Interviewer: An arginine on one of the target's strands sits beside three acidic residues of the binder's loop. The target is a PEGA domain-containing protein from Desulfovibrionaceae: MKPIFCIMAMTAFFLTGCQAARQTIPVSTNPSGAMVYADGAQICISPCSVKLERRSDHLITLLKDGYEQEDVTIVRRFKPDKALRDGIFTGVFKGGNSEEIGPQIAQEIAKEMDKQERSGEAYELRPTILTITLQPKIY

The starting design is a 68-residue minibinder: SKELEEKTIKFLNQVSGVLAATYVFIKYYLKYGDEDEAPDEIEDLLEKTIKKISEITKEYIKAVEEIL

In silico complex, binder last:
């Protein structure tokens, strides 16, 4: 009885998808219960986490009745793949094979760097954690 | 000789490859790199490139000496 194995194999091929690289940033406030906005969109109530694509800067806004509005910039930092860079000098690249460096390897490195830059894998968001003390409004 | 020719072609390909790959990373640091980190990363990359080319050159000289 083999049809179950065929069906399972075919469905496995369709479960993979391309996704932009994202980073989860925990957000906590004192006092808690602030509405968290990311780039103008309402996301969650602190304490919570925001999941942000890594290729751009983001603005986090924190709102709580009775407290001053807080705006925090999340910045992207360029952090290219260290294993890809080190491969120039070791001959070990993604795929696990050890190869002598040559002109074709430079072209493969360029293709991979382009892929990682476009996806956001070449970037890291900072800060990695937000902990904010809200300031009461003064009348 | 054909053996010497093959060793010389391998050497030239290795040096060209290291230089081309180094150039790729320099371009990315110049285009996307952060002002406070990219210059130091480029300097480190160039130091490693010089060391790697020196290594490749020593291996080539040794291989040629073994043929002669």
């Amino acid at each position: 009885m083999k049809p179950i194995f065929c069906i399972m194999a075919m469905t496995a091929f369709f479960l993979t998808g391309c996704q932009a690289a994202r980073q989860t940033i925990p957000v906590s406030t004192n006092p808690s219960g602030a509405m968290v906005y990311a780039d103008g969109a309402q996301i969650c109530i602190s304490p919570c986490s925001v999941k942000l694509e890594r290729r751009s800067d983001h603005l986090i806004t924190l709102l709580k009745d009775g407290y001053e509005q807080e705006d925090v910039t999340i910045v992207r930092r360029f952090k290219p793949d260290k294993a890809l860079r080190d491969g120039i000098f070791t001959g070990v690249f993604k795929g696990g094979n050890s190869e002598e460096i040559g002109p074709q390897i430079a072209q493969e490195i360029a293709k991979e760097m382009d892929k990682q830059e476009r996806s956001g894998e070449a970037y890291e968001l900072r800060p990695t954690i937000l902990t904010i003390t809200l300031q009461p409004k003064i009348y | 000789s054909k053996e010497l020719e093959e060793k010389t072609i391998k050497f030239l390909n290795q040096v060209s490859g290291v230089l081309a790959a180094t150039y790729v990373f320099i371009k990315y640091y110049l285009k996307y790199g952060d002002e406070d980190e990219a210059p130091d990363e480029i300097e480190d990359l160039l130091e490693k490139t010089i060391k790697k080319i020196s290594e490749i050159t020593k291996e080539y000289i040794k291989a040629v000496e073994e043929i002669l």

Designer: That arginine is the target's Arg77. The binder's first helix lies along the target's helices, and its second passes the target's Arg85 and Phe89. Every structure and outcome here is a computed estimate, not a measurement. Each trial alters the template, the best design so far.

Interviewer: What do phenylalanine in place of Ala21 and lysine in place of Glu41 do to affinity?

Designer: They reduce predicted affinity. The first-helix ring keeps the target's Ile88 but loses Ala106, and the pose shifts. The second-helix lysine gives up the salt bridge to the target's Arg85. Bulk or charge reversal could be responsible.

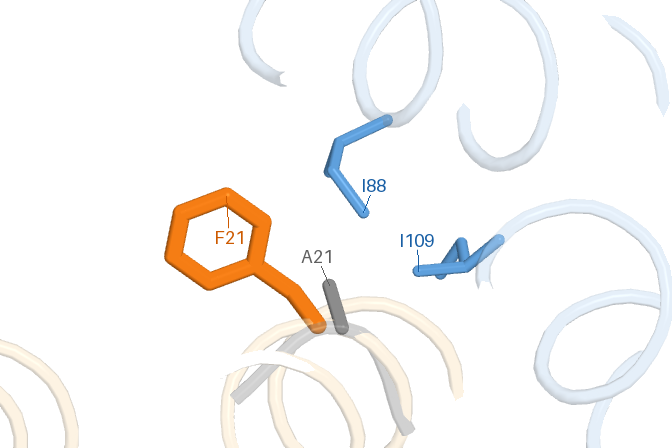
Phenylalanine in place of Ala21 near the target's Ile88 and Ile109, with old side chains gray, new ones orange and target residues blue. Here and below, any dashes link polar atoms that lie close in one sampled model; the text counts only contacts that most of the models share.

Interviewer: Does valine in place of both Asp34 and Asp36 disrupt association?

Designer: Yes, severely, in the prediction. Both loop aspartates formed salt bridges with the target's Arg77, which valine cannot do. No reliable pose emerges.

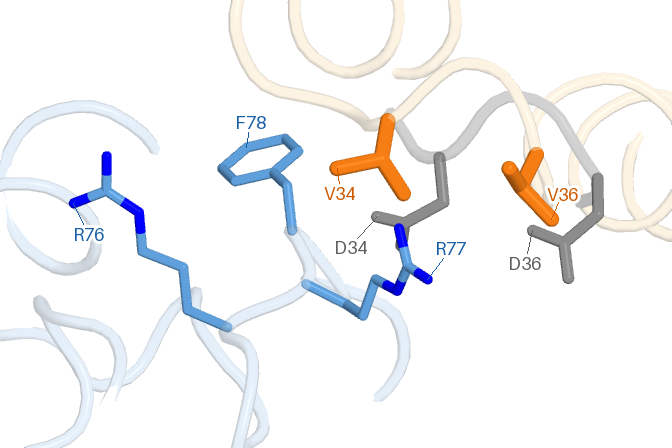
Valine in place of Asp34 and Asp36, with the target's Arg76, Arg77 and Phe78.

Interviewer: Could isoleucine in place of Tyr29 and aspartate in place of Glu41 boost binding?

Designer: No, they likely reduce it. Tyr29 rested on the target's Phe78 and Pro80 and hydrogen-bonded to Arg85, whereas isoleucine only grazes Phe78. Aspartate loses the Arg85 salt bridge, perhaps through shorter reach, and the binder shifts.

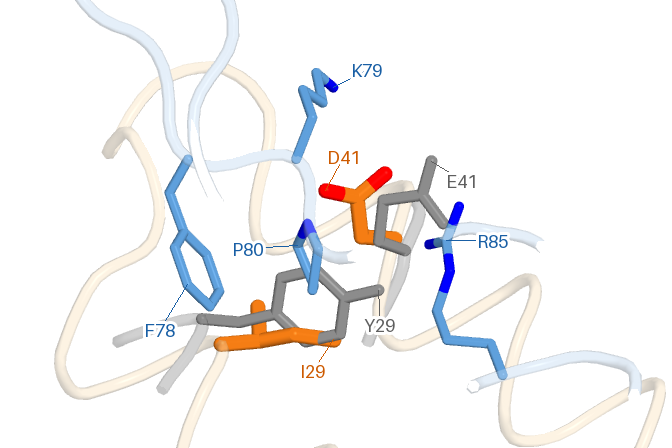
Isoleucine in place of Tyr29 and aspartate in place of Glu41, with the target's Phe78, Lys79, Pro80 and Arg85.

Interviewer: Are asparagine in place of Tyr32 and alanine in place of Leu45 an improvement?

Designer: No, a large predicted step backward. Asparagine still touches the target's Phe78 and hydrogen-bonds to Glu117, but offers no ring. Alanine keeps the target's Phe89 and loses Arg85. Both probably bury less surface.

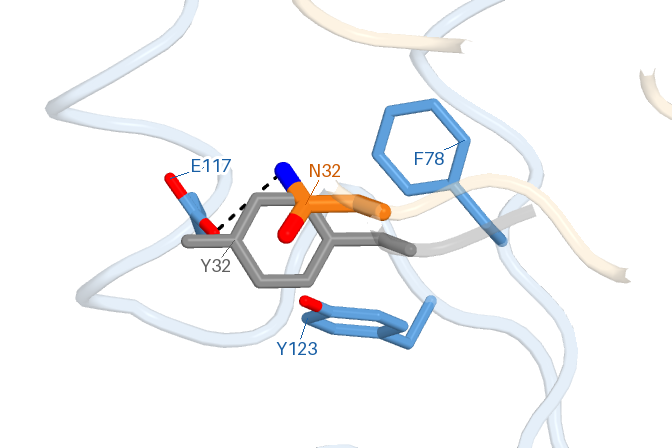
Asparagine in place of Tyr32, with the target's Phe78, Glu117 and Tyr123.

Interviewer: Are tryptophan in place of Tyr29 and asparagine in place of Asp34 bad news?

Designer: No, good news: predicted binding rises. Tryptophan covers the target's Phe78 and Pro80, though the hydrogen bond to Arg85 goes. Asparagine gives up the Arg77 salt bridge but bonds to the target's backbone at Arg76 as well as Phe78, plausibly because its amide both donates and accepts hydrogen bonds. Both substitutions enter the template.

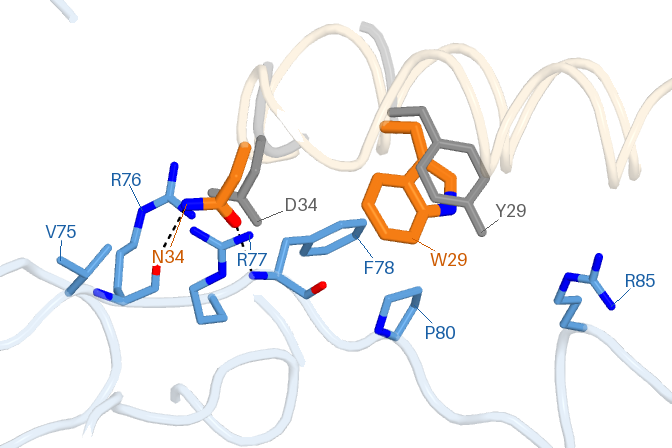
Tryptophan in place of Tyr29 and asparagine in place of Asp34, with the target's Arg76, Arg77, Phe78 and Pro80.

Interviewer: How do isoleucine in place of Val18 and glutamate in place of Lys52 affect affinity?

Designer: They lower it in the model. On the first helix, isoleucine loses valine's contact with the target's Ile101. On the second, glutamate still touches the target's Phe89 but cannot donate lysine's hydrogen bond to its backbone.

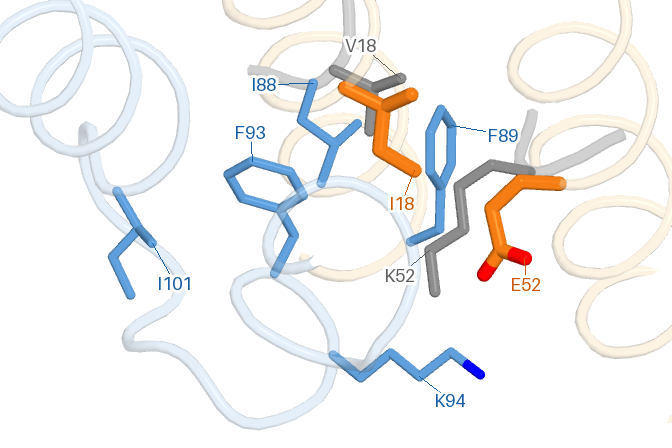
Isoleucine in place of Val18 and glutamate in place of Lys52, with the target's Phe89, Phe93 and Ile101.

Interviewer: Do phenylalanine in place of Leu45 and valine in place of Thr49 disrupt association?

Designer: Yes, predicted association weakens. Leucine lay against the target's Phe89, but the larger ring merely brushes Leu84. Valine loses threonine's faint touch on Phe89. The pose moves, suggesting the second helix fits less well.

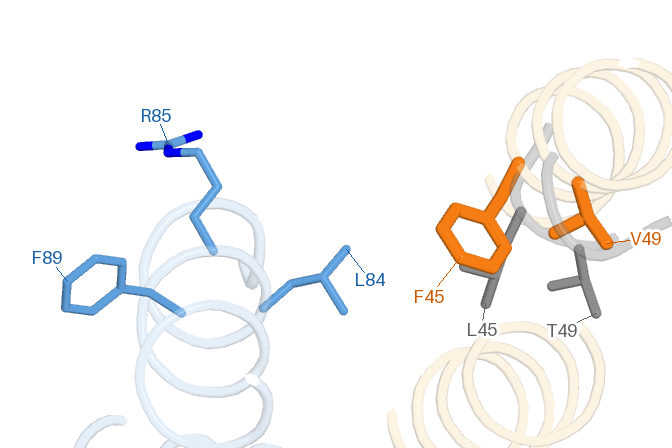
Phenylalanine in place of Leu45 and valine in place of Thr49, with the target's Leu84, Arg85 and Phe89.

Interviewer: Might arginine in place of Phe25 and leucine in place of Lys48 strengthen binding?

Designer: No, it is expected to fall sharply. Phe25 sat among the target's Pro80, Leu84, Arg85, Ile88, Ile109 and Met113, a mostly oily patch that probably disfavors charge. Arginine keeps only Leu84, leucine loses lysine's contact with the target's Phe89, and the binder shifts.

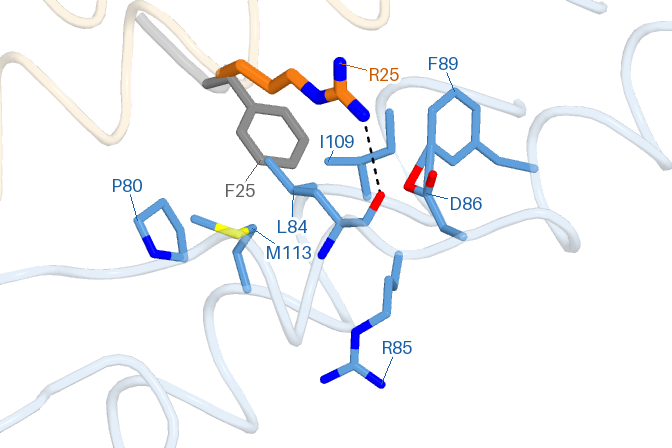
Arginine in place of Phe25, with the target's Leu84, Arg85, Ile109 and Met113.

Interviewer: Do leucine in place of Phe25 and phenylalanine in place of Tyr32 improve on the template?

Designer: Yes, a predicted improvement, and both are carried forward. Leucine retains only the target's Ile109, while Phe32 keeps tyrosine's contacts with the target's Arg76, Phe78, Glu117 and Tyr123. The binder's Val24 and Tyr28 gain contacts with the target's Ala106 and Ala110, respectively. The helix may seat better, but the contacts don't clearly explain the gain.

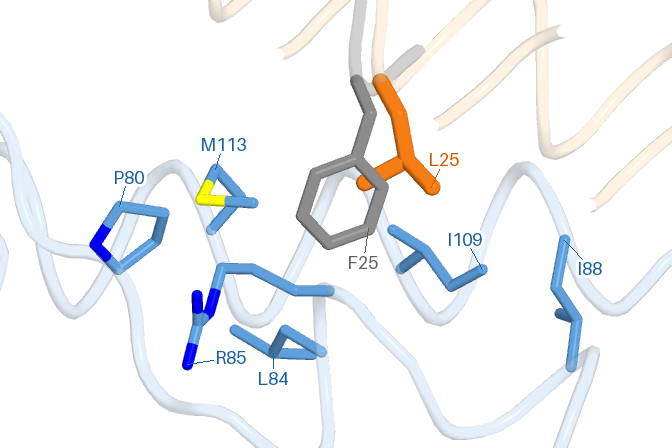
Leucine in place of Phe25, with the target's Leu84, Ile88, Ile109 and Met113.

Interviewer: Do leucine in place of Val18 and tyrosine in place of Phe32 spell trouble?

Designer: Yes, predicted binding suffers badly. Val18 met the target's Ile101 and Phe32 its Phe78, but now no dependable pose appears. Earlier templates tolerated Tyr32, so suspicion leans toward the leucine, without proof.

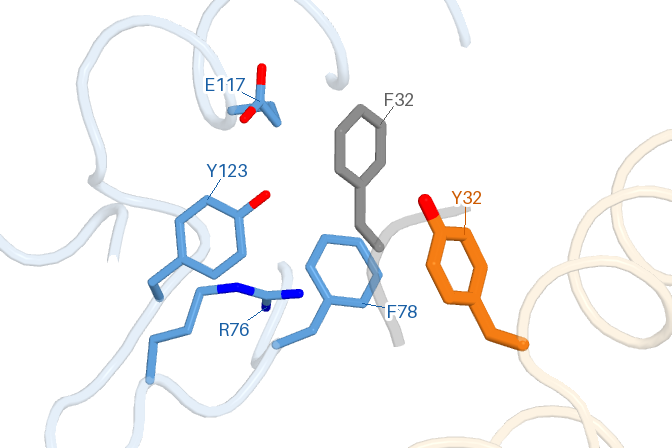
Tyrosine in place of Phe32, overlaid on the earlier pose, with the target's Arg76, Phe78, Glu117 and Tyr123.

Interviewer: What happens to affinity with isoleucine in place of Ala21 and tryptophan in place of Val24?

Designer: Computed affinity drops steeply. Isoleucine trades the target's Ile88 for Val92, Phe93, Ala106 and Ile109, while tryptophan keeps Ala110 and loses Ala106. The binder's Leu25 and Leu45 lose their partners, so the added bulk may unseat neighboring side chains.

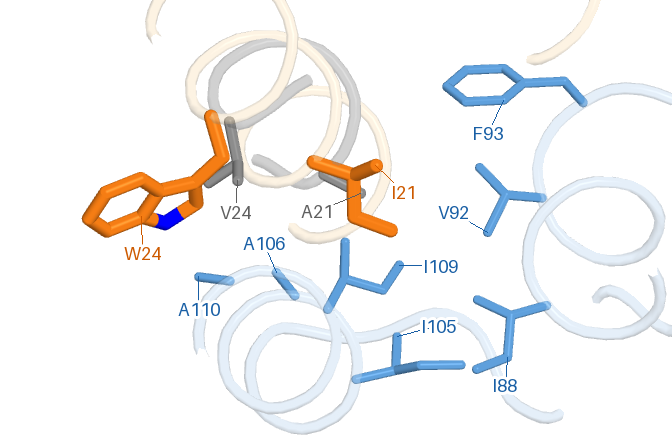
Isoleucine in place of Ala21 and tryptophan in place of Val24, with the target's Ile88, Phe93, Ala106 and Ala110.

Interviewer: Is association disrupted by arginine in place of Leu25 and aspartate in place of Asn34?

Designer: Yes, heavily, by prediction, with no trustworthy pose. Leucine touched the target's Ile109, and asparagine bonded to its strand backbone. The starting design accommodated Asp34, so charge at position 25 is the likelier cause.

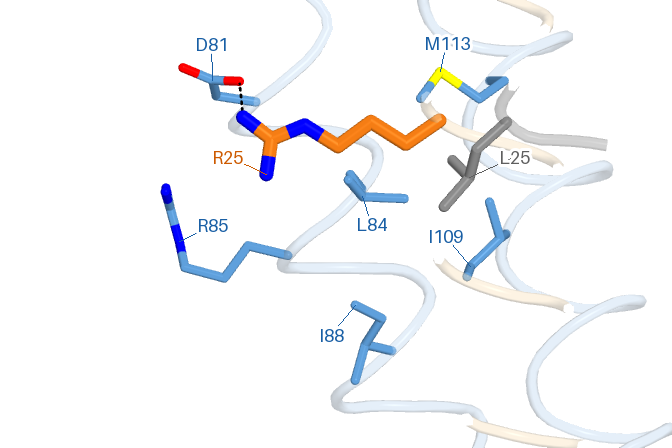
Arginine in place of Leu25, with the target's Leu84, Arg85, Ile88 and Ile109.

Interviewer: Could isoleucine in place of Val18 and arginine in place of Lys48 boost binding?

Designer: No, they likely reduce it. Isoleucine keeps the target's Ile101 this time, and arginine preserves lysine's contacts with the target's Asp86 and Phe89. However, arginine also approaches the target's Arg85, which may repel it, and the binder's Val24 loses the target's Ala106.

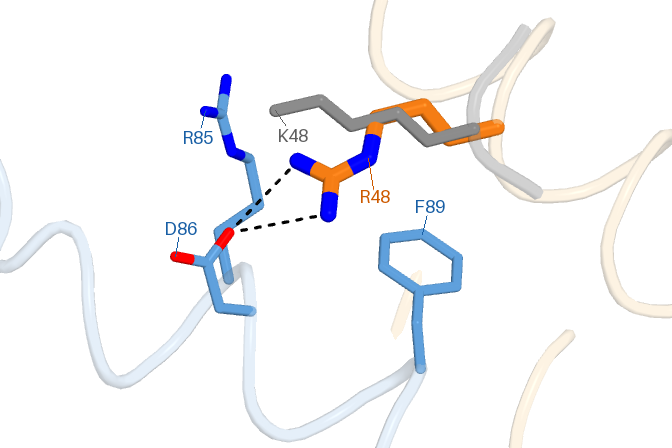
Arginine in place of Lys48, with the target's Arg85, Asp86 and Phe89.

Interviewer: Are tyrosine in place of Val18 and glutamate in place of Asp36 a step forward?

Designer: No, a long step back in the model, which finds no convincing pose. Tyrosine may be too large beside the target's Ile101. Glutamate keeps the charge that paired with the target's Arg77, but its extra length could also matter.

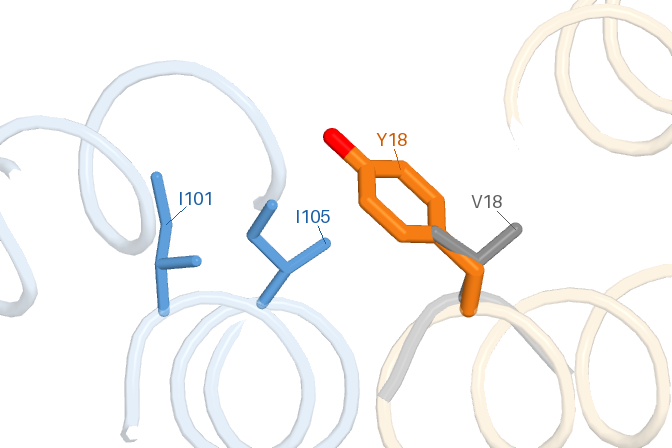
Tyrosine in place of Val18, with the target's Ile101 and Ile105.

Interviewer: Are tyrosine in place of Trp29 and asparagine in place of Glu37 bad for binding?

Designer: No, the predicted effect is neutral, and the template stays. Asparagine loses the loop's salt bridges from position 37 to the target's Arg77 and Lys79. Tyrosine keeps the target's Phe78 and Pro80 and hydrogen-bonds to Arg85, which also regains salt bridges with the binder's Glu41 and Asp44. These changes may cancel.

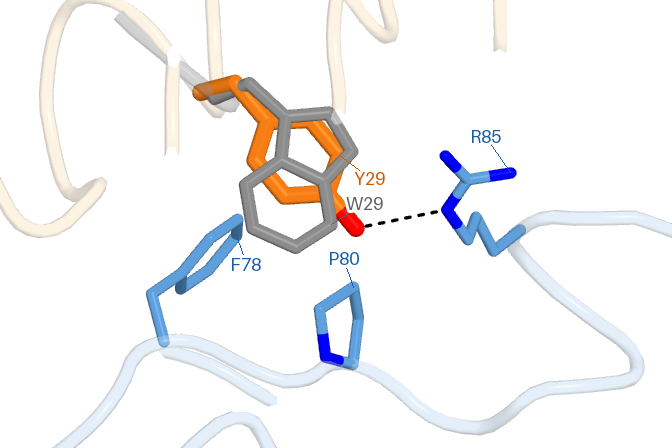
Tyrosine in place of Trp29, with the target's Phe78, Pro80 and Arg85.

Interviewer: What do isoleucine in place of Leu25 and alanine in place of Lys52 do to affinity?

Designer: They greatly reduce predicted affinity. Isoleucine, branching nearer the backbone, touches the target's Arg85 instead of Ile109. Alanine loses the target's Phe89. Either could be at fault.

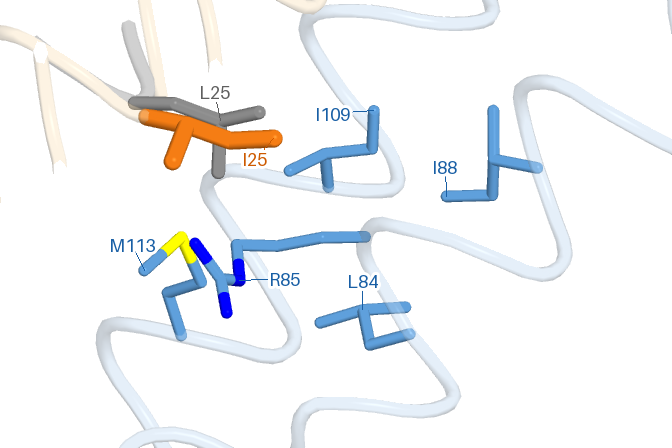
Isoleucine in place of Leu25, with the target's Arg85, Ile88 and Ile109.

Interviewer: Which design comes out best?

Designer: The one carrying Leu25, Trp29, Phe32 and Asn34, predicted to bind far better than the start: SKELEEKTIKFLNQVSGVLAATYVLIKYWLKFGNEDEAPDEIEDLLEKTIKKISEITKEYIKAVEEIL

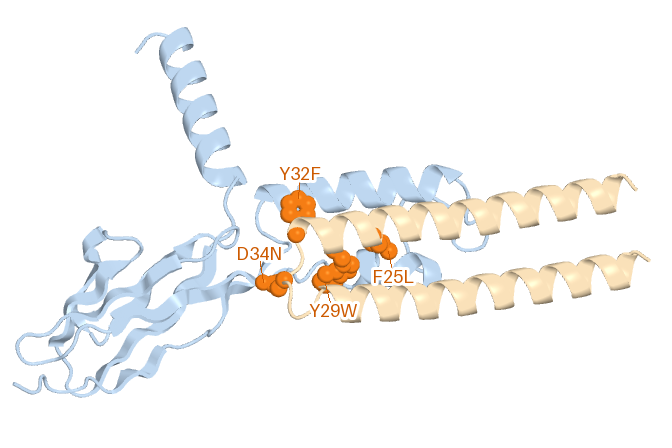
The final complex, target pale blue and binder pale orange, with side chains that differ from the start as orange spheres.

Interviewer: So what does this target want from a binder?

Designer: Substitutions came in pairs, so individual preferences are inferences. Against the target's helices and Ile101 loop, the predictions favor compact nonpolar side chains: the binder's Val18, Ala21, Val24 and Leu25. Around the target's Phe78, they favor aromatic rings at binder positions 28, 29 and 32. In the binder's loop, they favor Asn34 bonding to the target's backbone, with acidic side chains facing its Arg77. On the second helix, they favor Leu45, Lys48 and Lys52 against the target's Phe89.

They disfavor extra bulk at binder positions 18, 21 and 24, arginine at 25, loss of the rings at 29 or 32, and nonpolar side chains at 34 and 36 together.